# Designing a nanobody against a Methylobacterium twin-arginine translocation pathway signal protein

The starting design was a 124-residue nanobody that sat against the helices and an adjoining loop of its target, a Methylobacterium protein annotated as a twin-arginine translocation pathway signal. Every structure and binding effect described here was computed, and none was measured.

Target sequence: MKRLTSRRAVLGAFAAASALPAGIGLANPGAGAEASPDAALLALAPALLPLLERAEAMGPEVSRLYEEADEIRHNTGVTIDFKAAQAAFDEASERNGYSRLWNERAGILDQADEMISPFISEPPQTLEGLLLKARFAAAMDYDWMVQDDVSKLIAQRSGVEVSW

Starting nanobody, numbered sequentially rather than by an antibody scheme: QVKLEESGGGSVQTGGSLRLTCAASGRDVSYLTMGWFRQAPGKEREFVSGISGGRGSTGYADSVKGRFTISRDNAKNTVDLQMNSLKPEDTAIYYCAALFGSGGFGPEFQYYYWGQGTQVTVSS

Predicted complex (target, then binder):
């Protein structure tokens, strides 16, 4: 079922629990207490990650409720017509809670997207920032986002434009 | 939180052209998947065209390929549908819609945001 979640697009997404920026000393977190160049992005993680996890956890039930209502729609379409099938779907989806759960999950995804939206066009500058955005991209099915960030970093750091 | 408004609908004769515009607010169209759907009287709503976030890959329903062109203007935060060689069967209410991600253009139930629709009427 190709619903609202996907986990297969987790390229380069490892355990994103690390708080350490890569490349500052061997395994050493950055030298100062201040700041990753990604500090504003990384500050989102405590609020953003629970939203993504909650939306991902809701996915199977949303799919199951959809399939239940869709089976009624399909059976009605075969026996009556398309208009009756749509009405049956709408009634079934209200009765079984699909409409409510879908809307609730959609609101969570909208909130997560809004939180990260100021950071989408600019690539993160640290491994930790890249991993956070990759986790977001996987949860939201933005399969181009990691490639876009990496392409921009390559251009910024070497002047080479990469086409994929 | 994303608001979509369609404009540019109207009446034209067979063979004519119209350009529909979907203006978005609340999010940048540059990273959202945006779609145009249409609903003719008595028919289910159907996909017409879409443009993906990021790279802007486009897709079209078979019935409009070669006649309709979707495009995005990130500076204006709009998505346009240029409709050429219009036929009476293109008569419908046209809706702009958006979804997160790029997992194809998908069926209409996957779209989170919808405009109010704009009427296109093509006369013989």
């Amino acid at each position: 079922m190709k619903r609202l979640t996907s986990r297969r697009a987790v390229l380069g997404a490892f355990a994103a629990a690390s708080a350490l920026p890569a490349g500052i000393g061997l395994a050493n977190p950055g030298a100062g207490a201040e700041a990753s160049p990604d500090a504003a992005l990384l500050a989102l993680a405590p609020a953003l990650l629970p939203l993504l996890e909650r939306a991902e956890a809701m996915g199977p039930e949303v799919s199951r409720l959809y399939e239940e209502a869709d089976e009624i729609r399909h059976n009605t379409g075969v026996t009556i017509d398309f208009k009756a099938a749509q009405a049956a779907f709408d009634e079934a989806s209200e009765r079984n809670g699909y409409s409510r759960l879908w809307n609730e999950r959609a609101g969570i995804l909208d909130q997560a997207d809004e939180m990260i939206s100021p950071f989408i066009s600019e690539p993160p500058q640290t491994l930790e920032g890249l991993l956070l955005k990759a986790r977001f991209a996987a949860a939201m099915d933005y399969d181009w986002m990691v490639q876009d960030d990496v392409s921009k970093l390559i251009a910024q750091r070497s002047g080479v434009e990469v086409s994929w | 939180q994303v608001k979509l408004e369609e404009s540019g609908g109207g009446s034209v004769q067979t063979g004519g052209s119209l350009r529909l515009t979907c203006a978005a607010s609340g999010r940048d169209v540059s990273y959202l998947t945006m779609g145009w759907f249409r609903q003719a009287p008595g028919k289910e709503r159907e996909f017409v065209s879409g443009i993906s976030g990021g790279r802007g890959s486009t897709g079209y329903a078979d019935s409009v390929k070669g006649r309709f062109t979707i495009s995005r203007d990130n500076a204006k935060n709009t998505v346009d549908l240029q409709m050429n060689s219009l036929k009476p069967e293109d008569t419908a209410i046209y809706y702009c819609a958006a979804l997160f991600g790029s997992g194809g253009f998908g069926p209409e139930f996957q779209y989170y945001y919808w405009g109010q629709g704009t009427q296109v009427t093509v006369s013989s």

In CDR1, Arg27 formed salt bridges with the target's Asp110 and Asp113, while Tyr31 hydrogen-bonded to Asp113 and lay against Ile120, Tyr142 and Trp144. In CDR3, Phe100 rested between the target's Leu109 and Tyr142, Ser102 and Gly103 bonded to the loop around Asp141, Tyr112 covered a hydrophobic patch, and Tyr113 bonded to Asp110. Further out, the binder's Phe109 met the target's Tyr66, and framework Glu44 met Phe82.

Each candidate carried one change to the binder and was compared with the parent, the best design up to then.

## Arg27 to His

Changing Arg27 to His gave a far poorer predicted binder. The arginine had reached from CDR1 to the target's Asp110, Asp113 and Glu114, and the candidate could not be placed reliably. Histidine is shorter and mostly uncharged, so it probably could not serve this acidic patch.

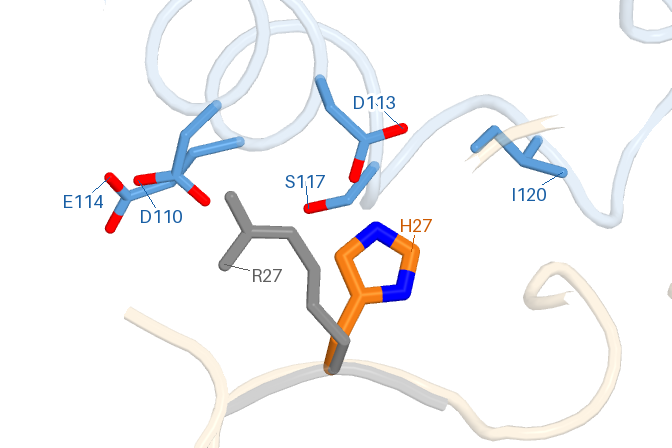
Arg27 to His, overlaid on the parent's pose near Asp110, Asp113 and Glu114, with the old side chain gray, the new one orange and target residues blue. These views use one predicted model apiece and draw its polar contacts as dashes; some don't hold up in repeat predictions, and the text doesn't count them.

## Tyr112 to Met

With Tyr112 changed to Met, the modelled interaction got stronger. Both side chains lay against the target's Trp102, Ala106 and Leu109, but flexible methionine may have fitted that hydrophobic surface more comfortably. Elsewhere, the binder's Phe109 gained a backbone hydrogen bond to Trp102, and its Ser102 traded a bond to Asp143 for one to Asp141. This candidate became the parent.

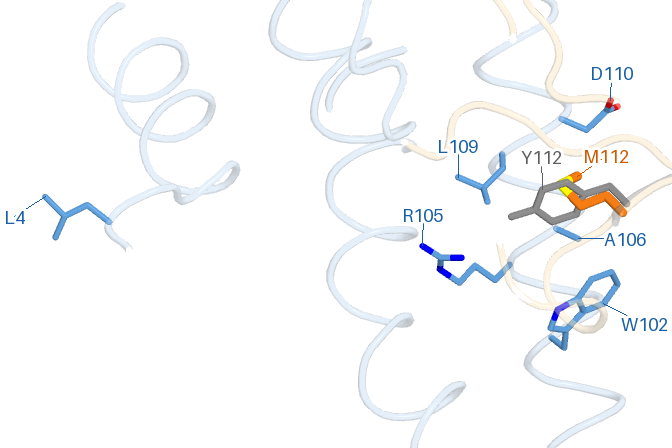
Tyr112 to Met, beside the target's Trp102, Ala106 and Leu109.

## Gly54 to Arg

Gly54 to Arg was predicted to be severely damaging. This CDR2 glycine had only grazed the target's Trp144, and with arginine no dependable binding arrangement emerged. The loop may have lacked room for a long side chain, or needed a backbone shape that glycine adopts easily.

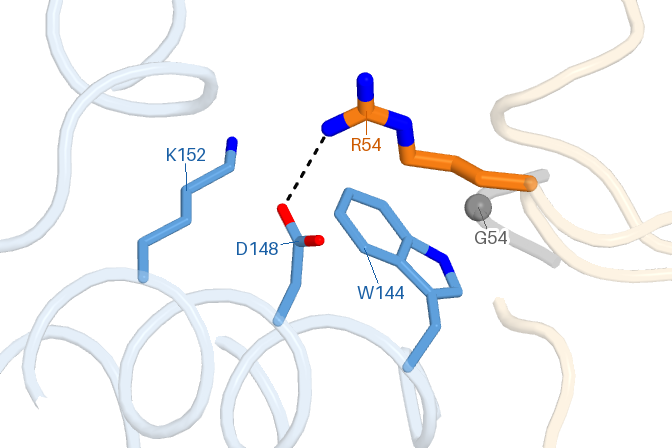
Gly54 to Arg, near the target's Trp144, Asp148 and Lys152.

## Arg55 to Gly

The candidate with Arg55 changed to Gly was far inferior by the score. Arginine's hydrogen bond to the target's Gln147 disappeared, as did the binder's Gly53 backbone bond to Trp144, although its Leu32 gained contact with Tyr142. Another glycine in an already glycine-rich CDR2 may have left the loop too loose.

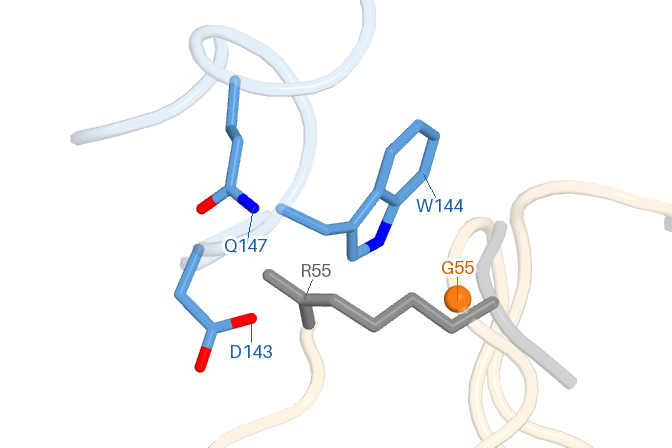
Arg55 to Gly, with the target's Asp143, Trp144 and Gln147.

## Phe100 to Tyr

Changing Phe100 to Tyr made the modelled interaction much weaker. The ring still touched the target's Leu109, Asp110, Asp113, Met140 and Tyr142, and it even added a hydrogen bond to Asp110. The contacts did not explain the loss, though a polar hydroxyl may be costly to bury here.

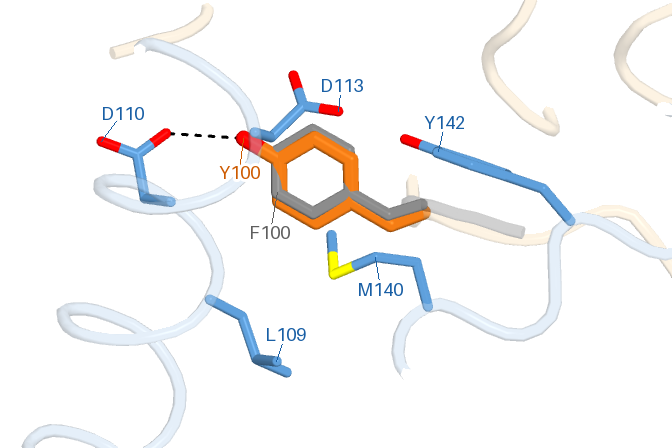
Phe100 to Tyr, among the target's Leu109, Asp110, Asp113, Met140 and Tyr142.

## Tyr113 to Asp

A far poorer predicted binder came from changing Tyr113 to Asp. The tyrosine had hydrogen-bonded to the target's Asp110, whereas the candidate's placement was uncertain. Aspartate lacks the ring and its reach, and it would also bring negative charge toward an acidic surface.

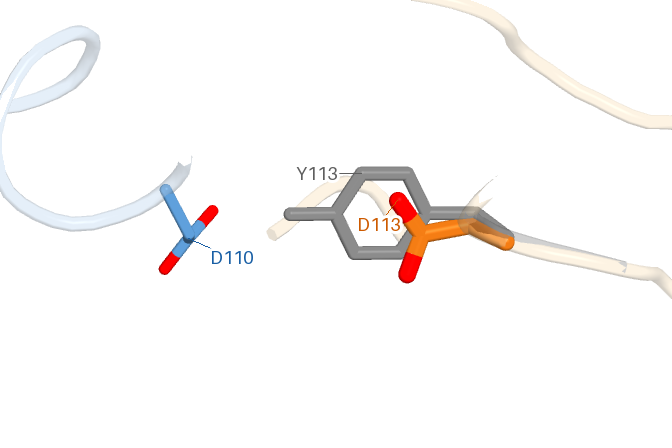
Tyr113 to Asp, overlaid on the parent's pose beside the target's Asp110.

## Gly101 to Asn

For Gly101 to Asn, the predicted damage was large. Glycine had lightly brushed the target's Met140, Asp141 and Tyr142, and asparagine left the complex without a trustworthy model. CDR3 probably ran too close to this loop to accommodate the added side chain.

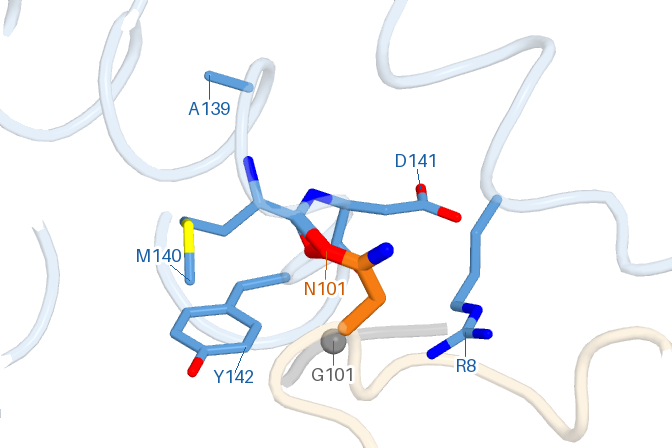
Gly101 to Asn, next to the target's Met140, Asp141 and Tyr142.

## Gly53 to Ile

The modelled interaction weakened sharply when Gly53 became Ile. Glycine's backbone hydrogen bond to the target's Trp144 gave way to an isoleucine contact with Tyr142, and the nanobody shifted. Its framework gained contacts with the target's Thr79, Ile80 and Phe82, but its Arg27 lost the salt bridge to Asp113 and other contacts along that helix. The branched side chain seemed to have pushed the binder out of its seat.

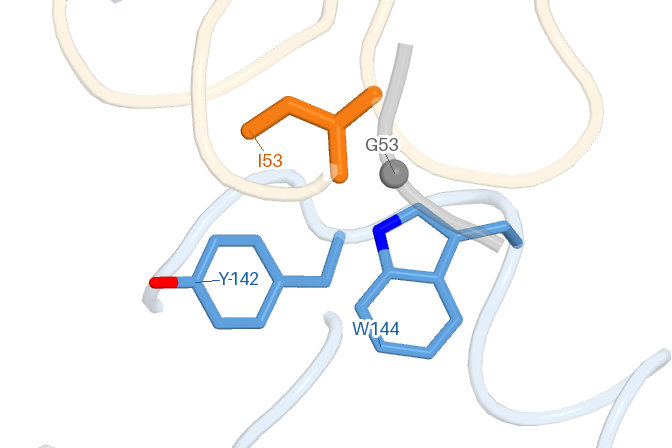
Gly53 to Ile, near the target's Tyr142 and Trp144.

## Leu99 to Lys

Leu99 to Lys was predicted to be advantageous. Neither residue made consistent contact with the target, so the effect was probably indirect, through the shape of CDR3 or added positive charge near an acidic partner. The binder's Gly101 gained a backbone-to-backbone hydrogen bond with Met140. Its Ser102 gave up a backbone bond to Asp141, while its side chain bonded to the backbones of Asp141 and Asp143. The new parent carried Lys99 and Met112.

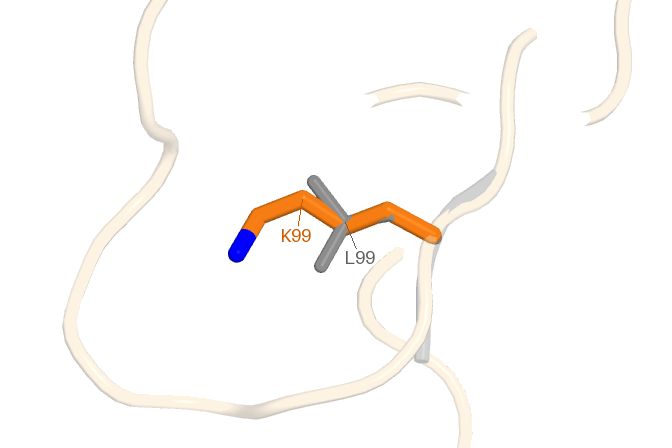
Leu99 to Lys, with no target residue close enough to be drawn.

## Arg55 to Gln

Arg55 to Gln was predicted to be tolerated, ranking about level with the parent. Arginine had leaned on the target's Trp144 and bonded to Gln147, and glutamine kept neither contact. Those contacts therefore looked dispensable, which suggested that glycine's earlier cost had come from the loop's conformation. The parent kept Arg55.

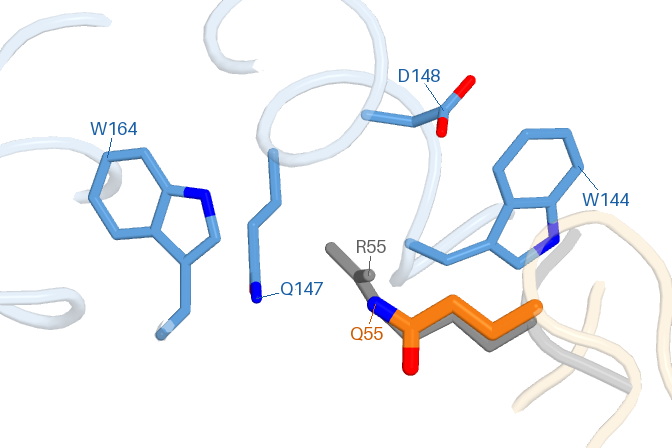
Arg55 to Gln, with the target's Trp144, Gln147, Asp148 and Trp164.

## Tyr113 to Lys

By the score, Tyr113 to Lys was greatly inferior. The hydrogen bond to the target's Asp110 was lost, lysine found no lasting partner, and the binder moved. Since both charges had fared badly here, the position appeared to depend on tyrosine's shape and hydroxyl placement.

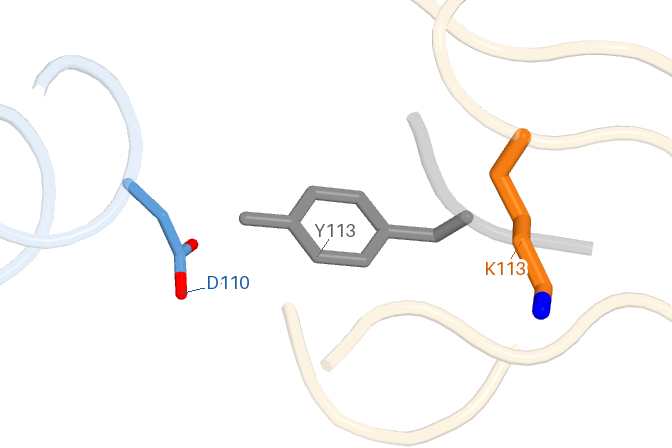
Tyr113 to Lys, near the target's Asp110.

## Leu32 to Tyr

Changing Leu32 to Tyr produced a better predicted binder. Leucine had only skimmed the target's Tyr142, whereas tyrosine lay against Asp113 and hydrogen-bonded to it, plausibly thanks to its longer reach and hydroxyl. The binder's Arg27 gained contact with Ser117 but lost its bond to the Asp110 backbone, and the CDR2 bonds to Trp144 and Gln147 also went. Tyr32 joined Lys99 and Met112 in the parent.

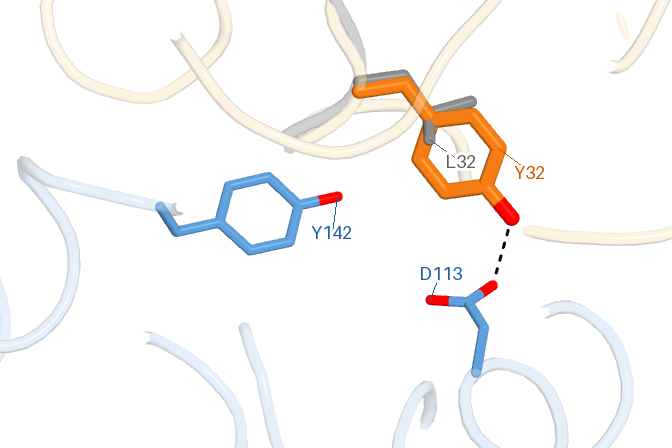
Leu32 to Tyr, beside the target's Asp113 and Tyr142.

## Phe100 to Asn

Phe100 to Asn left the modelled interaction far weaker. In this parent, the ring sat against the target's Leu109, Asp113, Met140 and Tyr142, and without it the binding position became unclear. Small, polar asparagine presumably could not fill that largely hydrophobic site.

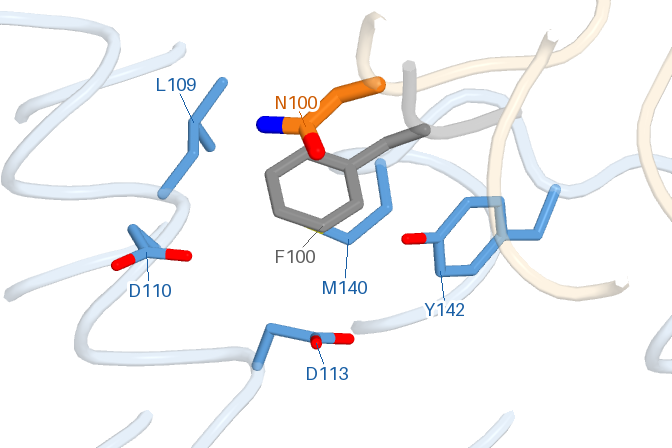
Phe100 to Asn, among the target's Leu109, Asp113, Met140 and Tyr142.

## Phe100 to Arg

Heavy damage was predicted for Phe100 to Arg. The ring's contacts with the target's Leu109, Met140 and Tyr142 gave way to an unreliable model, despite the nearby aspartates that might have welcomed a positive charge. Together with tyrosine and asparagine, this suggested a site that favored a wholly nonpolar side chain.

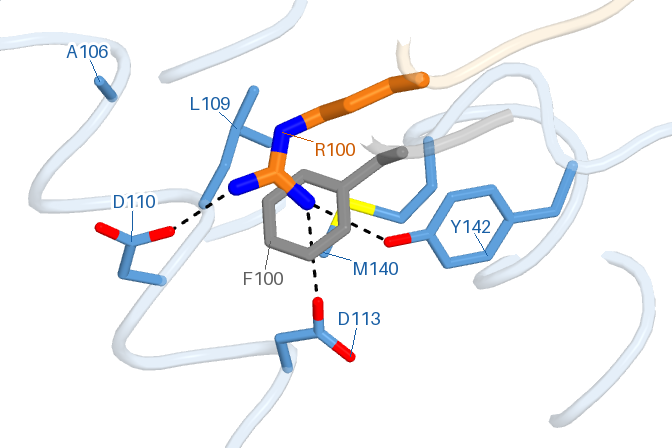
Phe100 to Arg, with the target's Leu109, Asp110, Asp113, Met140 and Tyr142.

## Gln110 to Glu

Changing the binder's Gln110 to Glu made little difference to predicted binding. Neither side chain held a contact with the target, which probably explained why the extra negative charge was tolerated. The parent kept Gln110.

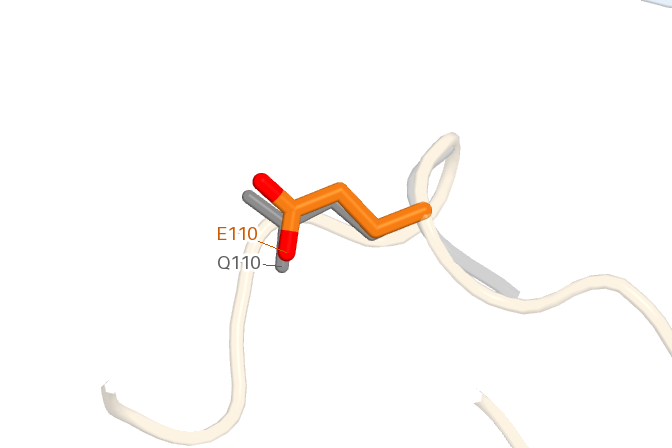
Gln110 to Glu, with no target residue near enough to be drawn.

## The overall best design

The best design combined Tyr112 to Met, Leu99 to Lys and Leu32 to Tyr. It was a far better predicted binder than the start, and its interface was modelled with confidence.

Final sequence: QVKLEESGGGSVQTGGSLRLTCAASGRDVSYYTMGWFRQAPGKEREFVSGISGGRGSTGYADSVKGRFTISRDNAKNTVDLQMNSLKPEDTAIYYCAAKFGSGGFGPEFQYMYWGQGTQVTVSS

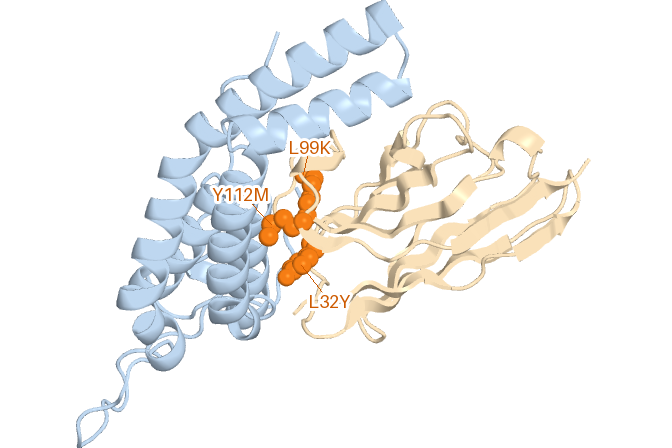
The final complex, with the target pale blue, the binder pale orange and side chains that differ from the start shown as orange spheres.

## What this target wanted from a binder

Along the target's acidic helix, the predictions favored a long, positive Arg27 pairing with Asp110 and Asp113, and tyrosine hydroxyls reaching Asp113 from binder positions 31 and 32 and Asp110 from position 113. On the neighboring hydrophobic surface, they favored the nonpolar ring of Phe100 against the target's Leu109, Met140 and Tyr142, and a flexible Met112 over its Trp102, Ala106 and Leu109.

The target's loop from Met140 to Asp143 was held by hydrogen bonds from the binder's Gly101 and Ser102, apparently helped from a distance by Lys99. Binder position 55 accepted arginine or glutamine, and position 110 glutamine or glutamate.

The predictions argued against adding bulk at the binder's Gly53, Gly54 or Gly101, placing glycine at 55, shortening Arg27, introducing polar groups at 100, or replacing Tyr113 with a charged residue. Extra contacts alone did not ensure a better predicted binder, and the favored changes all left the main anchors in place.